A methionine on a loop, with an isoleucine beside it, marked the site addressed on this target, an ImmA/IrrE family metallo-endopeptidase from Holophagaceae. The surface ran from that greasy loop across several strands to a helix.

Target sequence: MQNPDWFGNSYPDFHTMLGLAEENRIGVGFADVPFGLYYPNIMGVRVIVIPNGVSPLMRIWALAHELGHAFQHSGAKGSLSYRKEEVQASRWAAQALIPIQRICMYQNASIDAFIGALSAHYEDIPFEDCPARDLAASIAKYRLSALAQEVA

Starting binder, a 69-residue miniprotein: SKFFFDFKFSNKEEIKEAARRLAERFGPDTEESKELKELLEKADKEGDDQEVNNKILAFIIYFWFLLNQ

Modelled complex:
């Protein structure tokens, strides 16, 4: 499975991410679950479950993370450990949500710059400590981690 | 729209009933229905294990995905 043409070049919205799942024949549903779920093989189909009742940032992050499992082939034969697969999925998701080219052109590849990008495109992120900022900081940390791999 | 279907089940019995109805639409002799039947039997035997219930949800999504191909 190849990454989509927009990957790393523009900011996708939730509809775009659902379209990506459809194009790749991945089943997606919404349910009262505490977090996103990924099943690599339900009768030969990859299936994603997205939690109901979560913030806009959490909702797109959950979908991006589970798509990261799909695109990184989580659960495949000879696969990495669970922890490594989670890191890979999160890095993929952070790359999907935060294209770096405009930010790098201004030499502003930092945690704060990435939180700013999330706030501008997905959900207003308060300056004070709160769960929304904790999530944004976590995504930004994965984005910075992915940047190290891109420039190596 | 059909990928946005929101599963609002009040309890585990509603999830199981939804799964049984979907299996009947695809026929009792299909491999899909046999796999789901085994999963439903496991849910009945061991009580309501969260992992088993989540997998039943995944099968419901799979069947919904097939209906909307």
């Amino acid at each position: 499975m190849q990454n989509p043409d927009w990957f790393g070049n523009s900011y996708p919205d939730f509809h775009t991410m659902l379209g990506l799942a459809e194009e790749n024949r991945i089943g997606v549903g919404f349910a009262d679950v505490p977090f996103g779920l990924y099943y690599p093989n339900i009768m030969g189909v990859r299936v994603i479950v997205i939690p109901n009742g979560v913030s806009p940032l959490m909702r797109i992050w959950a979908l991006a993370h589970e798509l990261g499992h799909a695109f990184q082939h989580s659960g495949a034969k000879g696969s990495l450990s669970y922890r490594k697969e989670e890191v890979q999925a999160s890095r993929w998701a952070a790359q999907a949500l935060i294209p770096i080219q405009r930010i790098c052109m201004y030499q502003n590849a930092s945690i704060d710059a990435f939180i700013g990008a999330l706030s501008a495109h997905y959900e207003d992120i308060p300056f004070e400590d709160c769960p929304a900022r904790d999530l944004a900081a976590s995504i930004a940390k994965y984005r910075l981690s992915a940047l190290a791999q891109e420039v190596a | 729209s059909k990928f946005f279907f929101d599963f609002k089940f009040s309890n585990k019995e509603e999830i199981k009933e939804a799964a049984r109805r979907l299996a009947e639409r695809f026929g009792p002799d299909t491999e899909e229905s046999k796999e789901l039947k085994e999963l439903l039997e496991k849910a009945d035997k061991e009580g309501d294990d969260q992992e088993v219930n989540n997998k039943i949800l995944a099968f419901i999504i799979y069947f919904w995905f097939l209906l909307n191909q």

All structures and binding effects described here were predicted by computation, and none is an experimental result.

The binder's N-terminal loop lay along the target strand carrying Phe30, while its third helix covered the neighbouring strands and reached the target's Ile42 and Met43. Each variant was built on and compared with the reference, the best design up to that point.

The first variant combined Phe5Ile, Tyr62Ala and Phe65Tyr. In the binder's loop, Phe5 had only grazed the target's Gly29 and Phe30. On the third helix, Tyr62 had rested against the target's Ile42, Met43 and Val45, and Phe65 against Arg25, Ile26, Gly27 and Val45. Computed binding went up, and this became the reference. Ile5 formed a backbone hydrogen bond with the target's Phe30, and Tyr65 covered much the same patch as before. Ala62 gave up the target's Met43, which the binder's Phe63 and Leu66 now reached. Better strand pairing or a more closely seated helix could explain the gain, but no substitution was isolated.

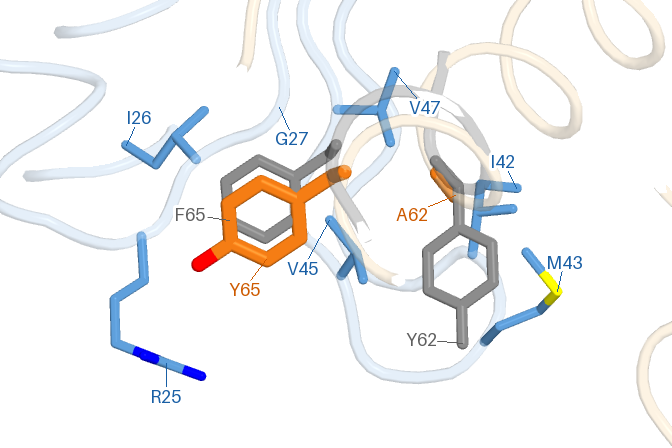
Binder Phe65Tyr and Tyr62Ala near target Arg25, Ile42, Met43 and Val45, with old side chains gray, new ones orange and target residues blue. The close-ups each come from a single predicted structure, whose polar contacts are dashed; a bond that most other predictions lack is treated as absent in the text.

Phe7Tyr, Glu32Gln and Ala62Val came next. The binder's Phe7 had paired its backbone with the target's Phe30 and touched Ala31; Glu32, on the second helix, had met Met43; and Ala62 had faced Ile42 and Val45. The modelled interface deteriorated sharply. Tyr7 lost the backbone bond, while Gln32 kept its contact. Val62 added the target's Met43, but the binder's Leu66 lost both Met43 and Val45, suggesting that the branched valine propped the helix away. The disturbed loop may have mattered as much.

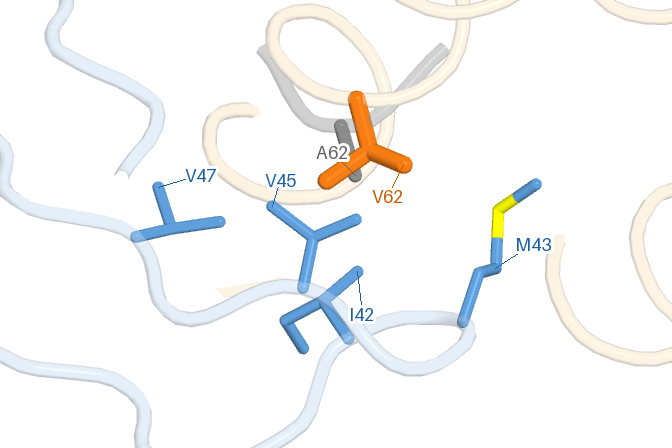
Binder Ala62Val with target Ile42, Met43, Val45 and Val47.

Ala58Leu was tried alone, at a third-helix position that sat against the target's Tyr39 and Ile42. Computed binding fell steeply. The binder could no longer be placed reliably, so there were no new contacts to read. Most likely the methyl group had already filled the available space.

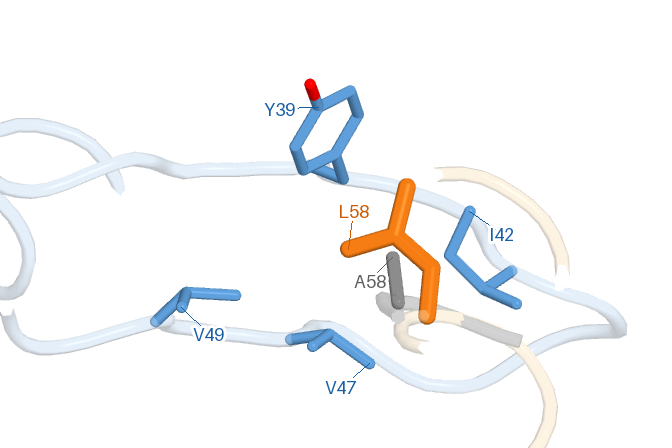
Binder Ala58Leu with target Tyr39, Ile42, Val47 and Val49.

Ala58Ile put a differently branched side chain against the same target pair, Tyr39 and Ile42. Again there was a large drop in computed binding, and no dependable arrangement emerged. That both isomers behaved alike pointed to size as the problem.

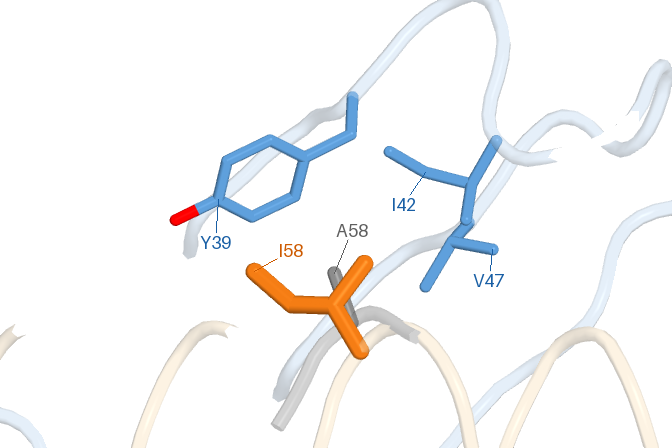
Binder Ala58Ile with target Tyr39, Ile42 and Val47.

Phe4Tyr added a hydroxyl to a binder loop residue that touched the target's Leu18 and Val28. Computed binding held steady, and the reference stayed. Tyr4 kept both partners and also reached the target's Phe30; presumably the ring did the same job while the hydroxyl added little.

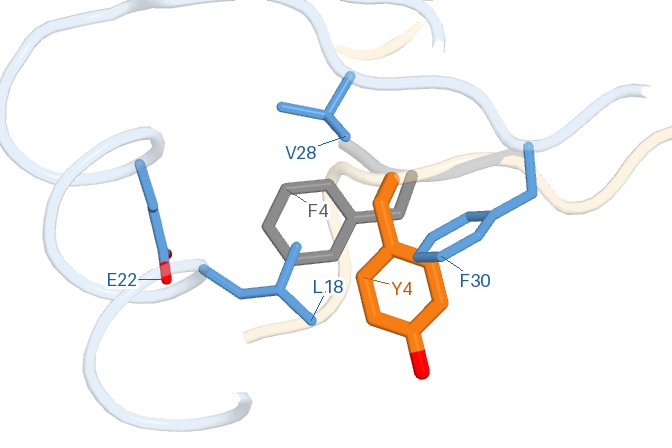
Binder Phe4Tyr with target Leu18, Glu22, Val28 and Phe30.

Ile5Val, Glu32Leu and Phe59Ser were made together. Ile5 had been backbone-bonded to the target's Phe30, Glu32 had touched Met43, and Phe59, on the third helix, had covered Ile42 and Met43. The modelled interface deteriorated severely. Val5 paired with both Val28 and Phe30 of the target, and Leu32 still met Met43, but Ser59 scarcely reached the loop and the binder's Phe63 lost Met43. Stripping hydrophobic cover from that loop was the likeliest cause, though it was not tested separately.

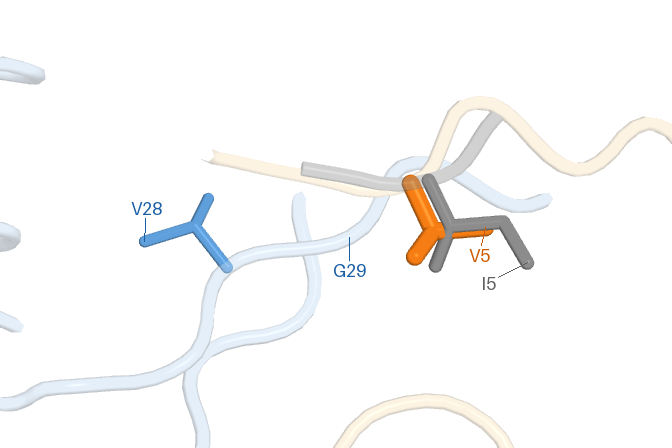
Binder Ile5Val with target Val28 and Gly29.

Ile5Arg and Phe59Tyr revisited the binder residue paired with the target's Phe30 and the ring over Ile42 and Met43. There was no appreciable change in computed binding, so neither was kept. Tyr59 held both contacts, consistent with a ring suiting that spot. Arg5 lost the backbone bond, which was apparently dispensable or was offset by new contacts from the binder's Phe7 and Ile61 to the target's Gly29 and Val49, respectively.

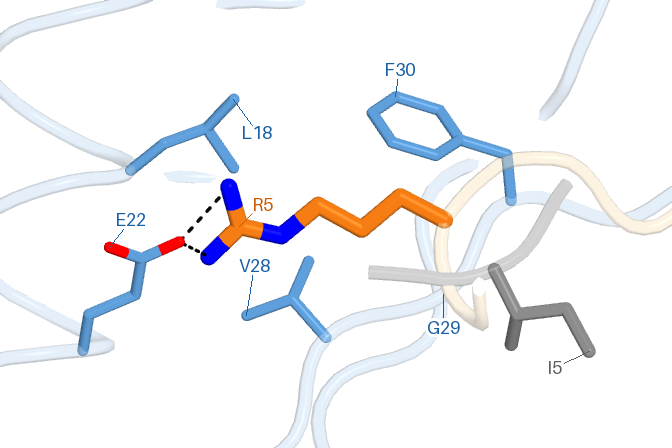
Binder Ile5Arg with target Leu18, Glu22, Val28, Gly29 and Phe30.

Asn54Ala and Lys55Val altered neighbours on the third helix. Asn54 had leaned on the target's Leu37, and Lys55 on Tyr39 and Ile42. Computed binding went down by a wide margin. Ala54 only brushed the target, and Val55 kept Tyr39 but lost Ile42. Both replacements probably lacked reach; the long carbon chain of lysine can be a useful hydrophobic surface.

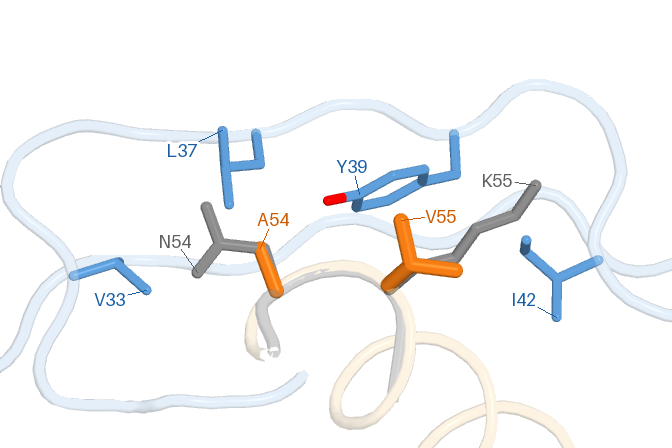
Binder Asn54Ala and Lys55Val with target Val33, Leu37, Tyr39 and Ile42.

Phe4Val removed the binder ring that touched the target's Leu18 and Val28. The modelled interface was about as good as before, and the reference stood. Val4 exchanged those partners for the target's Phe30, suggesting that this position accepted hydrophobic groups of quite different sizes.

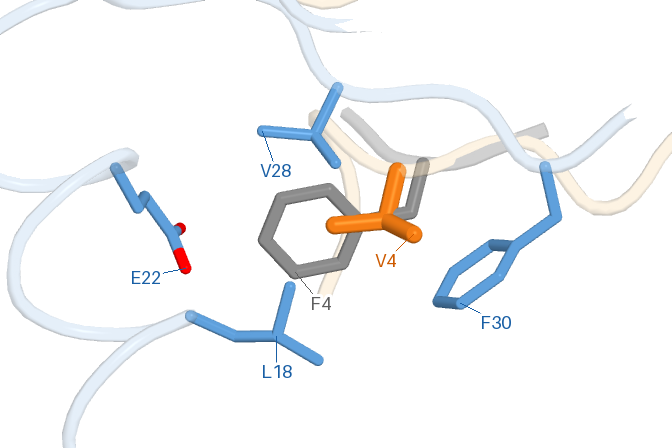
Binder Phe4Val with target Leu18, Glu22, Val28 and Phe30.

Asp6Met replaced a binder loop residue that touched the target's Phe30 and hydrogen-bonded to Asn52. Computed binding hardly moved, and the aspartate was retained. Met6 still met Phe30, while the backbone of the binder's Phe7 took up a bond to Asn52, perhaps compensating for the one lost.

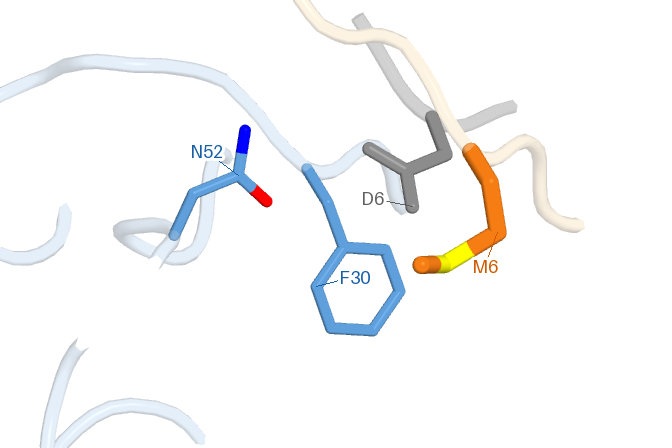
Binder Asp6Met with target Phe30 and Asn52.

Another variant carried Phe7Leu, Asn54Ile and Ala62Asn. The old residues had contacted, respectively, the target's Phe30 and Ala31, its Leu37, and its Ile42 and Val45. The modelled interface deteriorated drastically, leaving no trustworthy placement. A polar amide at binder position 62 would plausibly be costly against those hydrophobic residues, but the blame could not be apportioned.

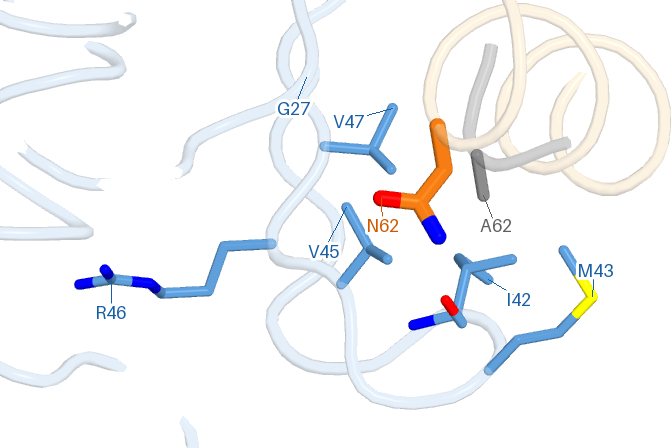
Binder Ala62Asn, laid onto the reference's pose, with target Ile42, Met43, Val45 and Val47.

Phe7Leu was then made by itself, at the residue that paired with the target's Phe30 and touched Ala31. This time computed binding went up, and the variant became the reference. Leu7 preserved both interactions, while the binder's Phe3 gained the target's His15 and Leu18, and its Phe4 gained Phe30. The smaller side chain may have let the loop settle more closely. The preceding loss therefore probably arose at binder position 54 or 62.

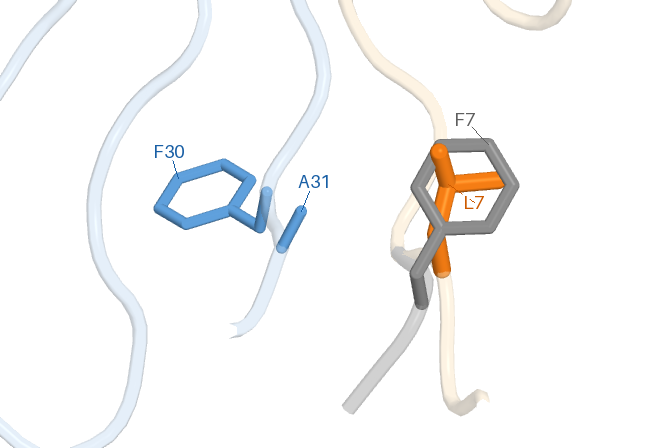
Binder Phe7Leu with target Phe30 and Ala31.

Leu57Ile and Phe63Leu changed third-helix residues that touched the target's Ala31 and Met43, respectively. Computed binding stayed level, and neither was adopted. Both contacts survived, and Ile57 also reached the target's Val49. These exchanges seemed to supply roughly equivalent hydrophobic surface.

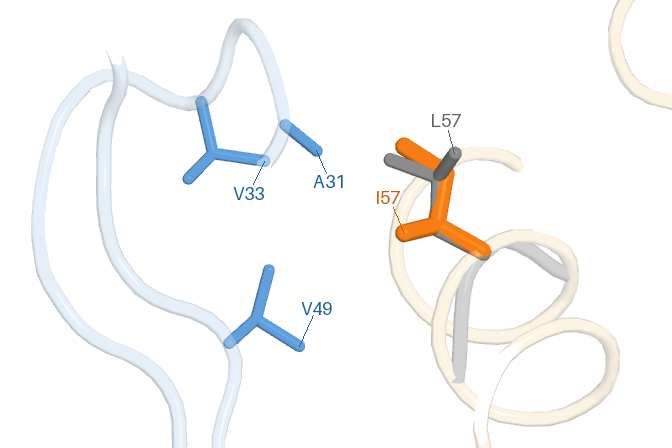
Binder Leu57Ile with target Ala31, Val33 and Val49.

Phe3Leu was paired with Asn53Tyr. The binder's Phe3 had lain along the target helix at His15, Leu18, Gly19 and Glu22, whereas Asn53, on the third helix, had no persistent partner. The modelled interface improved, and both were carried forward. Leu3 kept only Leu18 and Glu22, and Tyr53 made no lasting contact. Elsewhere the binder's Phe26 replaced Phe63 against the target's Met43, and its Asp6 regained Phe30. The contacts offered no clear explanation for the gain.

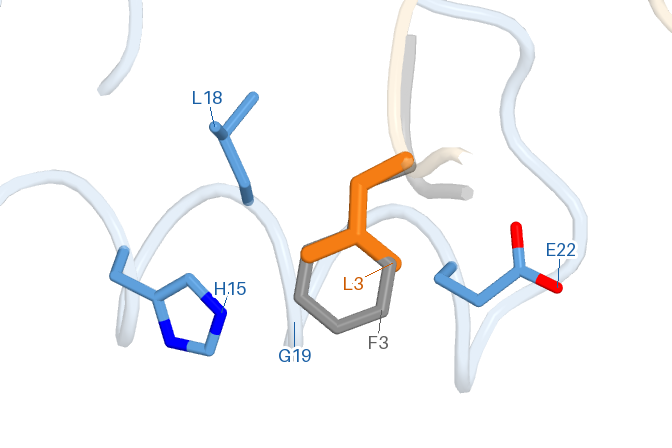
Binder Phe3Leu with target His15, Leu18, Gly19 and Glu22.

Phe4Val returned alongside Asn54Tyr and Lys55Asp. Phe4 had touched the target's Leu18, Val28 and Phe30, and Asn54 its Leu37. Lys55 had lain against the target's Tyr39 and Ile42, with a backbone hydrogen bond to Tyr39. Computed binding went down. Val4 kept its partners, Tyr54 spread onto the target's Val33 and Pro34, and both Tyr54 and Asp55 hydrogen-bonded to Tyr39. However, Asp55 and the binder's Ala58 both lost the target's Ile42, which may have outweighed the additions.

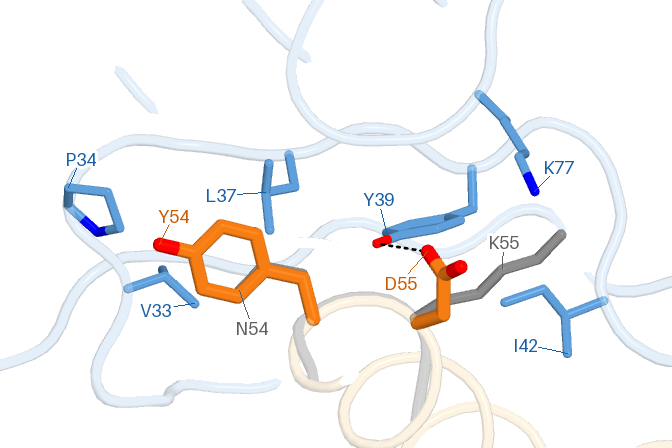
Binder Asn54Tyr and Lys55Asp with target Val33, Pro34, Leu37, Tyr39 and Ile42.

Asn54Thr and Trp64Val changed the binder residue against the target's Leu37 and a third-helix tryptophan that only skimmed Val28. The modelled interface deteriorated, and the reference was kept. Thr54 retained Leu37 and hydrogen-bonded to the target's Tyr39, while Val64 had no regular partner. The binder's Leu57 and Tyr65 lost the target's Ala31 and Ile26, respectively. Two beta-branched residues may have unsettled the helix, or the tryptophan may have supported the fold.

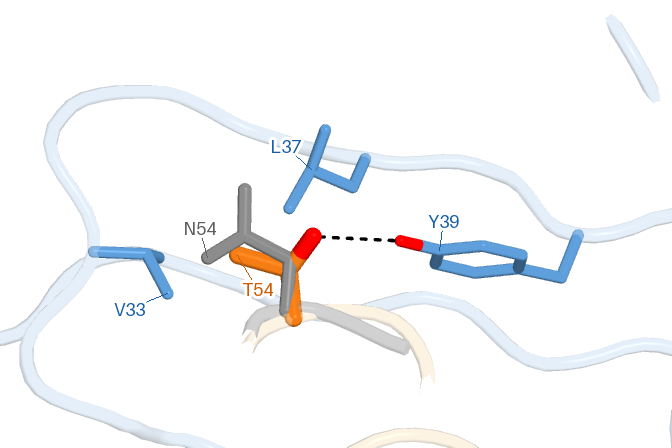
Binder Asn54Thr with target Val33, Leu37 and Tyr39.

The best design overall carried Phe3Leu, Phe5Ile, Phe7Leu, Asn53Tyr, Tyr62Ala and Phe65Tyr. Its computed binding was far above that of the start, and its interface was predicted with confidence.

Final binder sequence: SKLFIDLKFSNKEEIKEAARRLAERFGPDTEESKELKELLEKADKEGDDQEVYNKILAFIIAFWYLLNQ

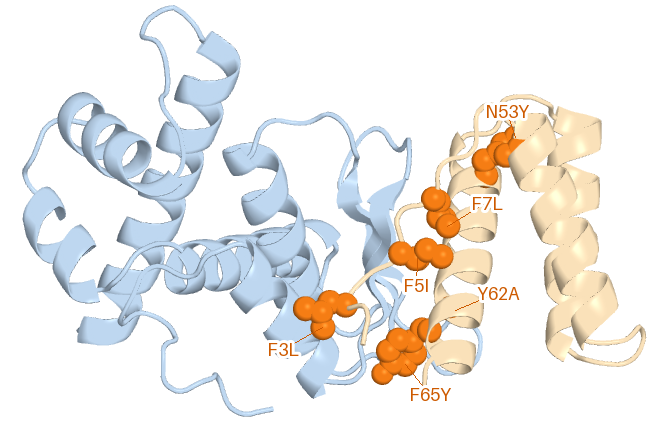
The final complex, with the target pale blue, the binder pale orange and side chains that differ from the start as orange spheres.

Taken together, the predictions favored a loop whose backbone paired with the target's Val28 and Phe30 through binder positions 5 and 7. Leucine was preferred to phenylalanine at 7, while positions 4 and 6 were permissive. Leucine at 3, against the target's Leu18 and Glu22, was favored only as tested with Tyr53.

On the third helix, the predictions favored alanine at 58, facing the target's Tyr39 and Ile42, and less conclusively at 62. Around these they favored substantial hydrophobic cover: a ring at binder position 59 and Leu66 by the target's Met43, Ile61 over its strands, and a ring at 65 near its Arg25 and Val45. Binder Asn54 and Lys55 were best retained, since every variant altering them lowered computed binding, although always alongside other substitutions. The clearest thing to avoid was bulk at 58. More tentatively, the predictions disfavored valine or asparagine at 62, tyrosine at 7, serine at 59, and extra hydrogen bonds gained at the expense of contact with the target's Ile42.